Scientist: The target is an AraC/XylS-type helix-turn-helix protein from Streptomyces: MSSSARHSIEDYVDTTIAERPRVSDLARVAGLSPDYFTRVFRRTFGMPPREWIVRRRIQRAALLLDQADRSVAQVAAALGYTDSFLFSRQFKAVMGVAPQNYRSR

The starting minibinder is: DEFEVEDDPDSREHFAQLVAEVRRQAARRRGGGGEARLPREELKRELLALIRQRQRTLEARAEDDDDDDNVRALKESYGRLLDAVARA

Predicted starting complex, target first:
């Protein structure tokens, strides 16, 4: 996909990360049909859209955890997680360590 | 651990988070903060209610969340915890 469309997707996801952006919303931002969008996205970003969104959300969480002003539960809530166990599992899958252990470094 | 939860770290952590949430909710109902201690039968009832609520929330999630291995594992964990708490 074009460099312009890629930047628009990245900006959209970054500004809506806590509101749980949907794959259909990304396709709309790119001006593509949902089926075509998923194929083009995989070629452009090297992974499916939903996996990429999860990774980006967890990377944001890691940055927030490096700050000393919020608990793990508060960071998860700030990123739109209603289930803290889901957050912990996804964080460990992306970062390689549980969020509690990431903070205590 | 009186609820015969599986002895793996993920199951123990998941159960502990649910117990803490139930205790926080009970403390809020009394106008306080922190975590309230509950009689065993009340704790069991509140755990069953919370687990069932979380299962309904997961089933209502957008279709594109269903392919996440972590979401599937979470659904399975809630199923096992529901069974363990119901049997206690």
């Amino acid at each position: 996909m074009s460099s312009s469309a890629r930047h628009s997707i990245e900006d959209y996801v970054d500004t809506t990360i806590a509101e749980r952006p949907r794959v259909s919303d990304l396709a709309r931002v790119a001006g593509l049909s949902p089926d075509y969008f998923t194929r083009v996205f995989r070629r452009t970003f090297g992974m499916p859209p939903r996996e990429w969104i999860v990774r980006r959300r967890i990377q944001r969480a890691a940055l927030l955890l490096d700050q000393a002003d919020r608990s793990v539960a508060q960071v998860a809530a700030a990123l739109g997680y209603t289930d803290s166990f889901l957050f912990s599992r996804q964080f460990k899958a992306v970062m390689g360590v549980a969020p509690q252990n990431y903070r205590s470094r | 651990d009186e609820f015969e939860v599986e002895d793996d770290p993920d199951s123990r952590e998941h159960f502990a988070q649910l117990v803490a949430e139930v205790r926080r909710q009970a403390a809020r109902r009394r106008g306080g903060g922190g975590e309230a201690r509950l009689p065993r039968e009340e704790l069991k009832r509140e755990l069953l209610a919370l687990i069932r609520q979380r299962q309904r929330t997961l089933e209502a999630r957008a279709e594109d969340d269903d392919d996440d291995d972590n979401v599937r594992a979470l659904k399975e964990s809630y199923g096992r915890l529901l069974d363990a708490v119901a049997r206690a």

How does it sit?

Colleague: Every structure and outcome here is computed, not measured. On the binder's first helix, Glu13, His14 and Gln17 lie against target Phe85, and Asp10 pairs with target Arg89. The second helix offers Arg54 to target Asp83. On the fourth, Leu74 covers target Asp83, Phe85 and Leu86, while Tyr78 hydrogen-bonds to that aspartate.

Scientist: Would swapping Asp69→Glu and Val85→Leu strengthen the binder's grip?

Colleague: Yes, predicted binding strengthens, and both swaps carry forward. Neither fourth-helix position steadily touches the target, before or after. Elsewhere, binder His14 and Arg54 gain hydrogen bonds to target Asp83 and the Thr82 backbone, respectively, and binder Asp10 replaces Glu13 and Gln17 against target Phe85. The effect seems indirect, and neither swap can be credited alone.

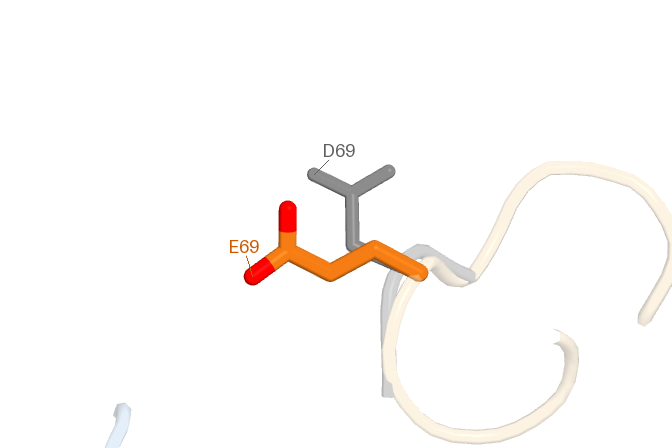
Asp69→Glu, old side chain gray and new orange; target residues, otherwise blue, are too distant to appear. Each close-up shows one of several predicted models, with close polar atoms joined by dashes; the description keeps to bonds found in a majority of the models.

Scientist: What does Ala86→Glu do to the best design so far?

Colleague: Predicted binding is essentially unaltered, so alanine stays. Neither side chain keeps contact with the target from this fourth-helix position, so the added charge presumably has nothing to engage.

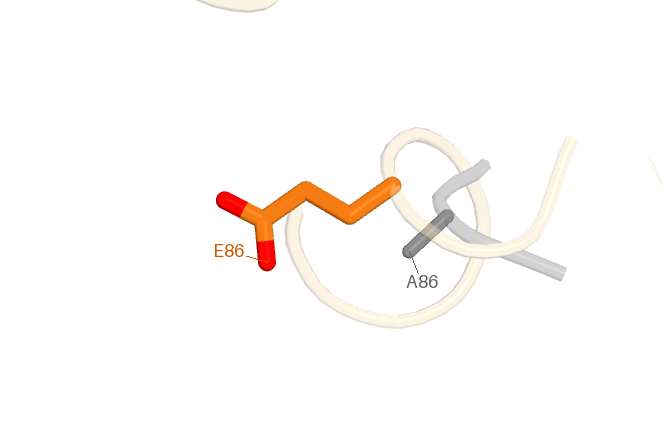
Ala86→Glu, with no target residue close enough to draw.

Scientist: Arg61→Asp with Asn70→Tyr: tighter, looser or the same?

Colleague: Looser, in the prediction, so both are dropped. Loop residue Arg61 sits near the like charges of target Arg20 and Arg22, but also hydrogen-bonds to the Arg20 backbone; aspartate only brushes that residue. Tyr70 reaches target Ala93 yet lacks asparagine's hydrogen bond to target Arg89. The lost bonds may outweigh the relieved repulsion.

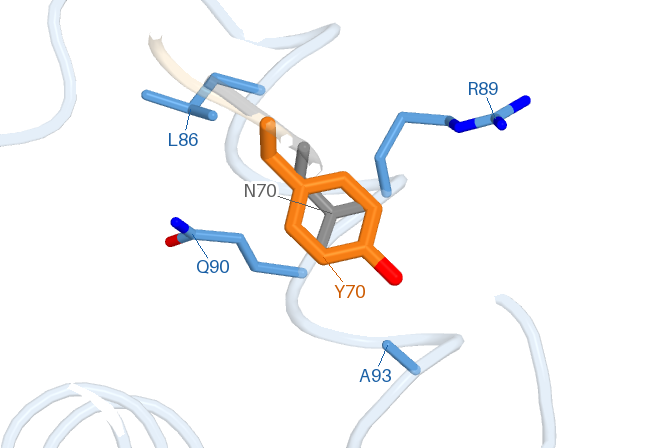
Asn70→Tyr beside target Leu86, Arg89, Gln90 and Ala93.

Scientist: Would Asp10→Asn, Val71→Ile and Tyr78→Thr improve the hold?

Colleague: No, the predicted hold is far weaker, with no reliable placement of the binder. Asparagine removes the charge that pairs with target Arg89, isoleucine adds bulk against target Leu86, and threonine is probably too short for tyrosine's bond to target Asp83. Any could contribute.

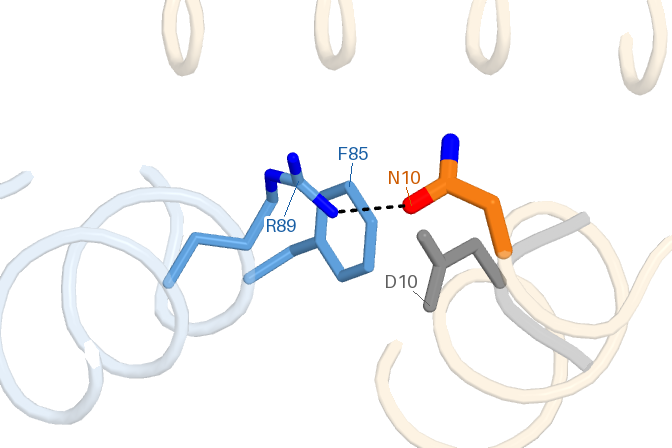
Asp10→Asn near target Phe85 and Arg89.

Scientist: Sum up the effect of Arg54→Glu, Leu74→Asp and Tyr78→His.

Colleague: Greatly reduced predicted binding, and no trustworthy pose. The mutant puts a negative charge where Arg54 pairs with target Asp83, another where Leu74 covers target Phe85 and Leu86, and shortens Tyr78. Repulsion and the cost of burying charge are plausible causes.

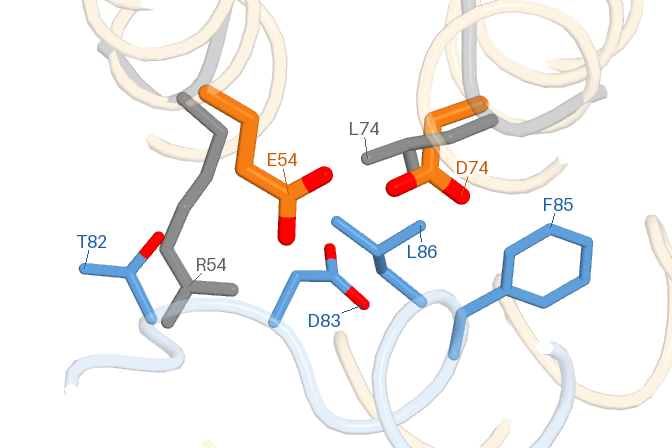
Leu74→Asp and Arg54→Glu laid onto the earlier pose, near target Thr82, Asp83, Phe85 and Leu86.

Scientist: Your verdict on Arg54→Lys, Leu74→Thr and Ser77→Ile?

Colleague: Looser, as modelled. Lysine stays positive but loses arginine's salt bridge to target Asp83. Thr74 only grazes target Phe85 and Leu86, and Ile77 loses serine's contact with the former. Binder Tyr78 gains some packing, apparently too little. Reach and shape may matter as much as charge.

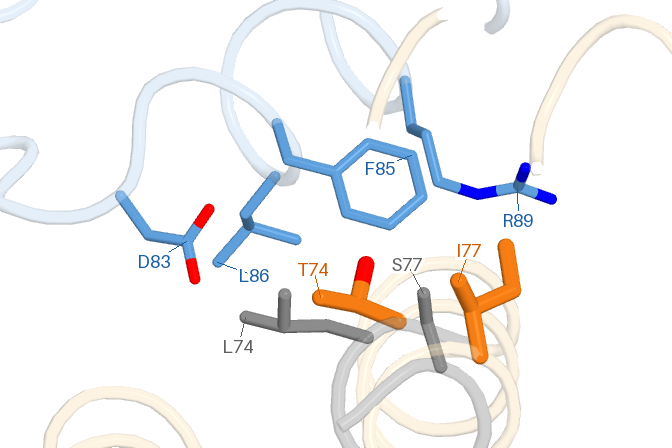
Leu74→Thr and Ser77→Ile beside target Asp83, Phe85, Leu86 and Arg89.

Scientist: Does Asp65→Gly strengthen binding?

Colleague: No, the computed grip weakens sharply. This third-helix aspartate forms a salt bridge with target Arg20, whereas glycine makes a backbone hydrogen bond to target Arg50. Binder His14, Arg54 and Asn70 also lose hydrogen bonds. Glycine's flexibility may unsettle the helix, compounding the lost charge pair.

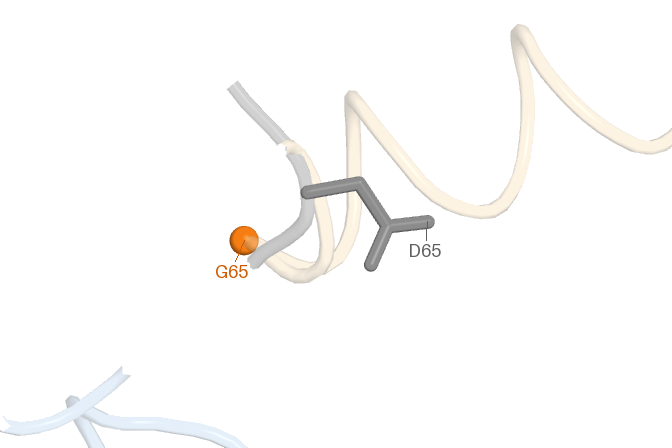
Asp65→Gly, with the old binder laid onto the new pose and no target residue close enough to draw.

Scientist: And the consequence of His14→Tyr?

Colleague: Enhanced predicted binding, making this mutant the best design so far. The larger ring still lies on target Phe85, but its hydrogen bond goes to target Arg89, where histidine's went to Asp83. Binder Gln17, Leu18 and Arg54 now close around that phenylalanine too. Fuller enclosure of the ring probably outweighs a few contacts lost elsewhere.

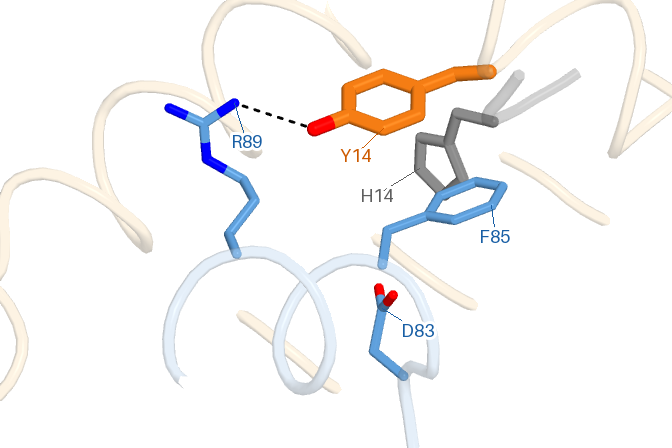
His14→Tyr with target Asp83, Phe85 and Arg89.

Scientist: Is Leu74→Met tighter, looser or unchanged?

Colleague: Much looser by prediction, with no dependable pose, so leucine stays. Methionine is also hydrophobic, but longer, unbranched and more flexible. Since this swap comes alone, it suggests that target Phe85 and Leu86 need leucine's particular shape.

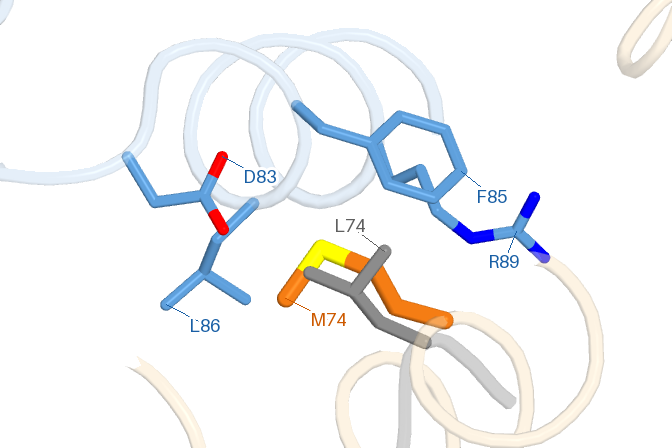
Leu74→Met among target Asp83, Phe85, Leu86 and Arg89.

Scientist: Would Arg54→Tyr, Asp65→Trp and Asn70→Arg grip more firmly?

Colleague: No, predicted binding falls steeply and the pose becomes uncertain. Tyrosine cannot replace the salt bridge to target Asp83, tryptophan adds bulk where aspartate now just skims target Arg20 and Arg50, and the new arginine brings positive charge toward target Arg89. Their effects cannot be separated.

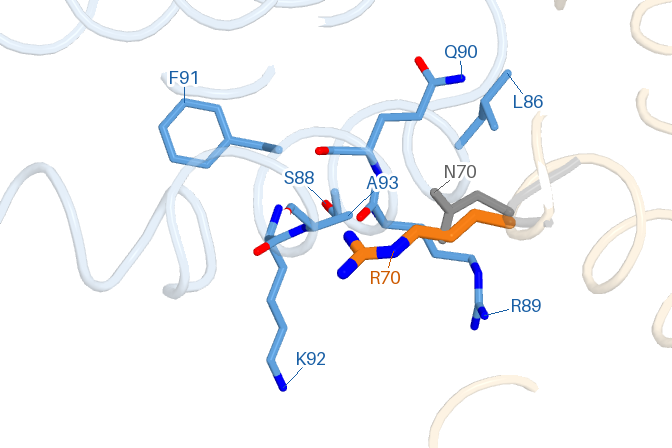
Asn70→Arg laid onto the earlier pose, near target Leu86, Arg89, Gln90 and Ala93.

Scientist: What comes of Asp10→Asn, Leu18→Gln and Arg54→Val?

Colleague: Greatly reduced binding is expected, and no convincing complex emerges. The mutant removes the charges that pair with target Arg89 and Asp83, and puts a polar amide where leucine meets target Phe85. Each is a plausible cost.

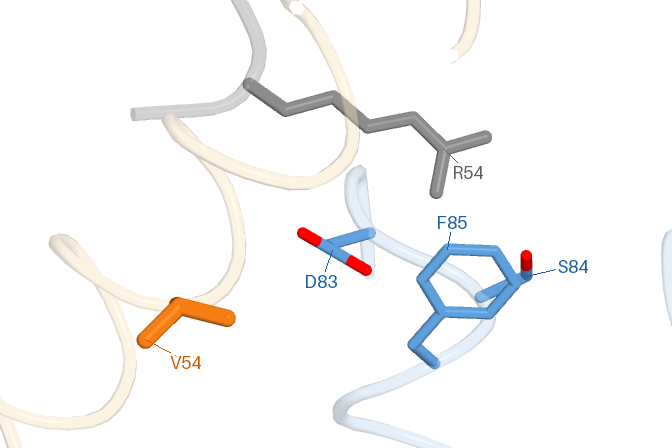
Arg54→Val laid onto the earlier pose, beside target Asp83, Ser84 and Phe85.

Scientist: How would you call Asp67→Tyr?

Colleague: About the same in the prediction, so aspartate stays. This third-helix position hydrogen-bonds to target Arg50 through its backbone, which tyrosine does equally, probably explaining the tolerance. Nearby, binder Asp65 takes over from Asp64 against target Val23.

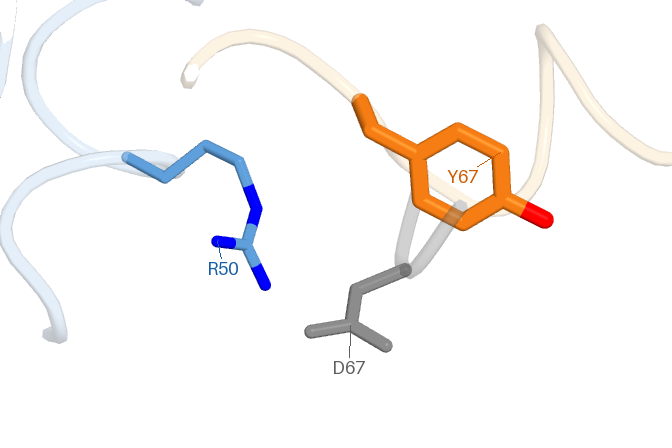
Asp67→Tyr near target Arg50, with the old binder laid onto the new pose.

Scientist: Would Leu18→Glu help the binder hold on?

Colleague: No, the modelled hold is far weaker, and the binder finds no credible position. Leu18, on the first helix, rests against target Phe85. A carboxylate there probably gives up favorable contact with water while offering the ring little in return.

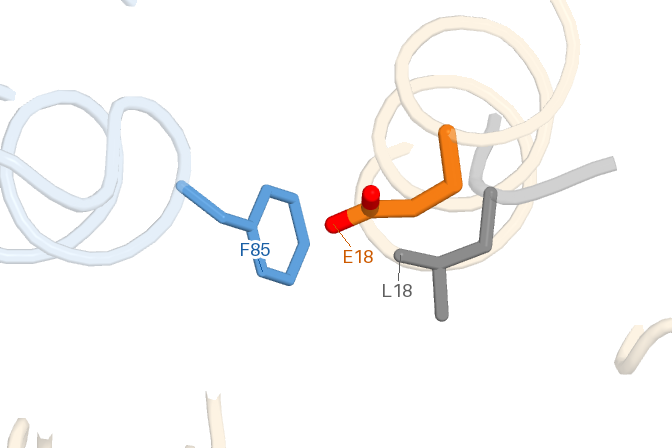
Leu18→Glu beside target Phe85.

Scientist: Summarise Gln17→Phe, Arg61→Leu and Asp64→Glu.

Colleague: Much reduced predicted binding, without a reliable pose. Gln17 touches target Phe85, Arg61 lies on target Arg20 and Leu86, and Asp64 meets target Val23. Adding a ring and removing a repulsive charge sound helpful, but may disturb that fit. The old contacts don't single out a cause.

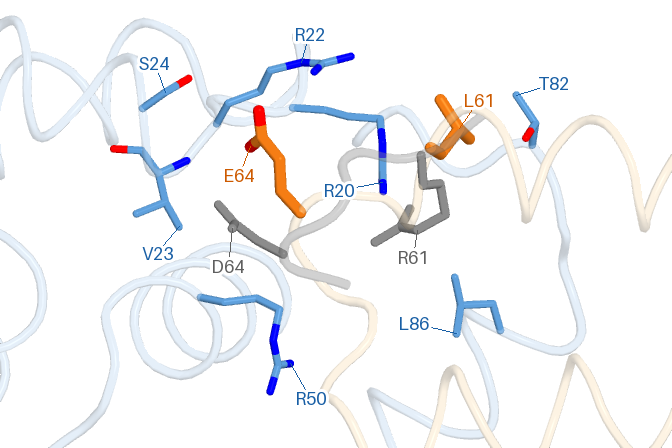
Arg61→Leu and Asp64→Glu laid onto the earlier pose, near target Arg20, Val23, Arg50 and Leu86.

Scientist: Tyr14→Trp: tighter, looser or the same?

Colleague: Far looser, as computed. Tryptophan still contacts target Phe85 and Arg89, but loses tyrosine's hydrogen bond to the arginine. The bulkier ring may fit poorly, though these modest contact changes don't fully explain so large a drop.

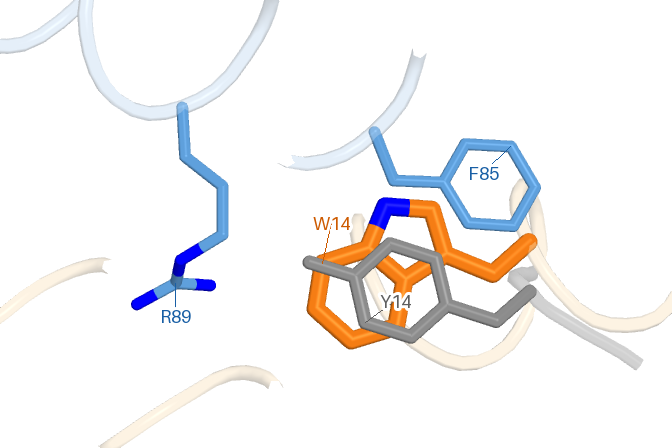
Tyr14→Trp with target Phe85 and Arg89.

Scientist: Would Asp68→Glu together with Leu74→Met strengthen the grip?

Colleague: No, the predicted grip is much weaker, with no settled pose. Loop residue Asp68 pairs with target Arg50 and hydrogen-bonds to target Gln90, and a longer side chain might misalign both. But Leu74→Met is heavily penalized alone, so this says little about glutamate.

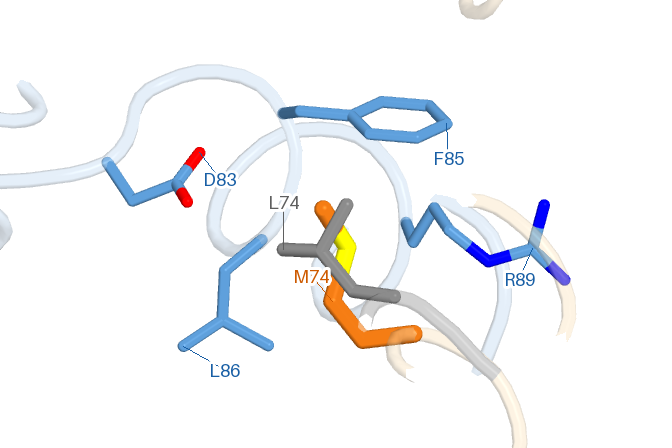
Leu74→Met beside target Asp83, Phe85, Leu86 and Arg89.

Scientist: What follows from Gln53→Arg, Leu81→Trp and Leu82→Ile?

Colleague: Enhanced predicted binding, and all three carry forward. These second- and fourth-helix positions make no steady target contact in either form. Yet binder Asp8 and Ser11 now engage target Arg89 in place of Asp10 and Tyr14's polar bonds, while binder Asp10 pairs with target Lys92. Repacking within the binder may shift its first helix, though no swap is isolated.

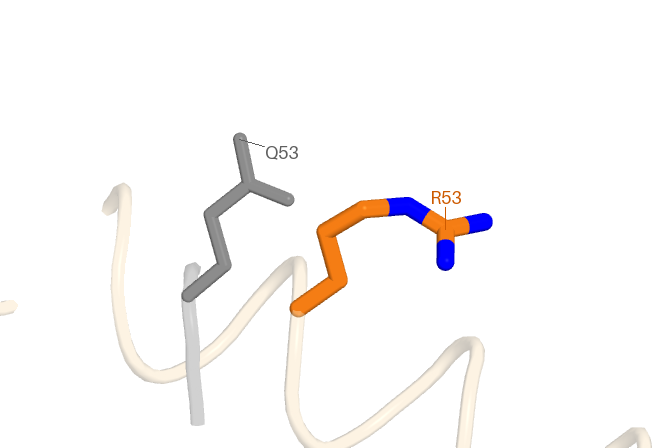
Gln53→Arg, with no target residue close enough to draw.

Scientist: And your verdict on Asp10→Thr?

Colleague: Much the same predicted binding, so aspartate is retained. Threonine loses the salt bridge and only brushes target Lys92, while binder Asp64 gains a backbone hydrogen bond to target Arg50. Either that compensates or the bridge contributes little.

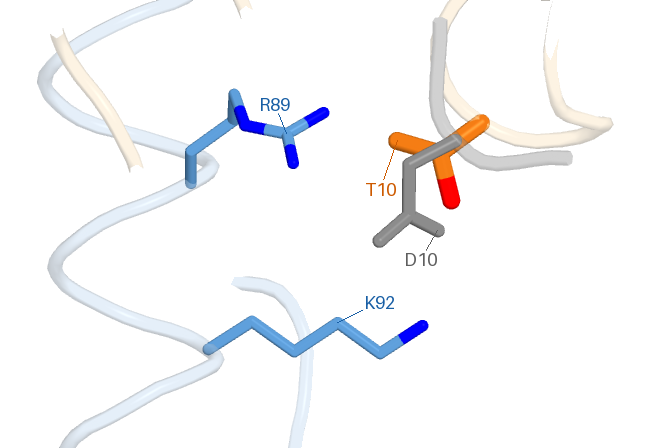
Asp10→Thr near target Arg89 and Lys92.

Scientist: Which design is best overall?

Colleague: The one combining His14→Tyr, Gln53→Arg, Asp69→Glu, Leu81→Trp, Leu82→Ile and Val85→Leu. It is predicted to bind far better than the start, with a confidently modelled interface.

Its sequence is: DEFEVEDDPDSREYFAQLVAEVRRQAARRRGGGGEARLPREELKRELLALIRRRQRTLEARAEDDDDDENVRALKESYGRWIDALARA

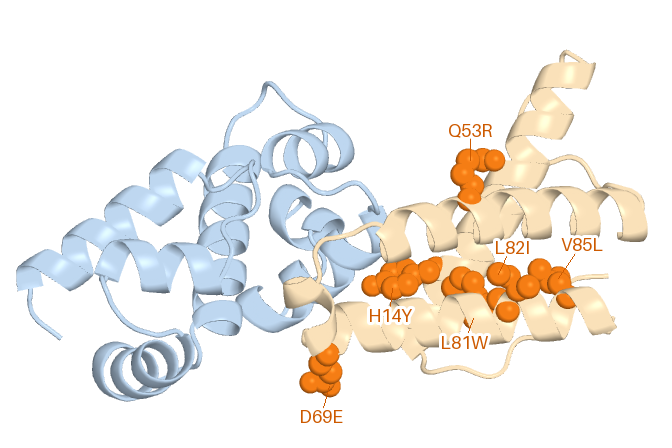
The final complex, target pale blue and binder pale orange, with side chains that differ from the start as orange spheres.

Scientist: So what does this target want from a binder?

Colleague: The predictions favor a close-fitting enclosure for target Phe85, built around binder Tyr14, Leu18 and Leu74, with Leu74 and Val71 covering target Leu86. Tyrosine does better at 14 than histidine or tryptophan. Avoid negative charge at 18, and even methionine at 74.

Around that core, they favor keeping binder Arg54 and Tyr78 on target Asp83, although those positions change only alongside other swaps. The target's Arg89, Arg20 and Arg50 meet binder Asp8, Asp65 and Asp68, respectively; avoid glycine at 65. Binder positions 67 and 86 tolerate the swaps tried, as does 10 in the final arrangement. Finally, swaps away from the interface can improve predicted binding, apparently by changing how the contacting side chains are presented.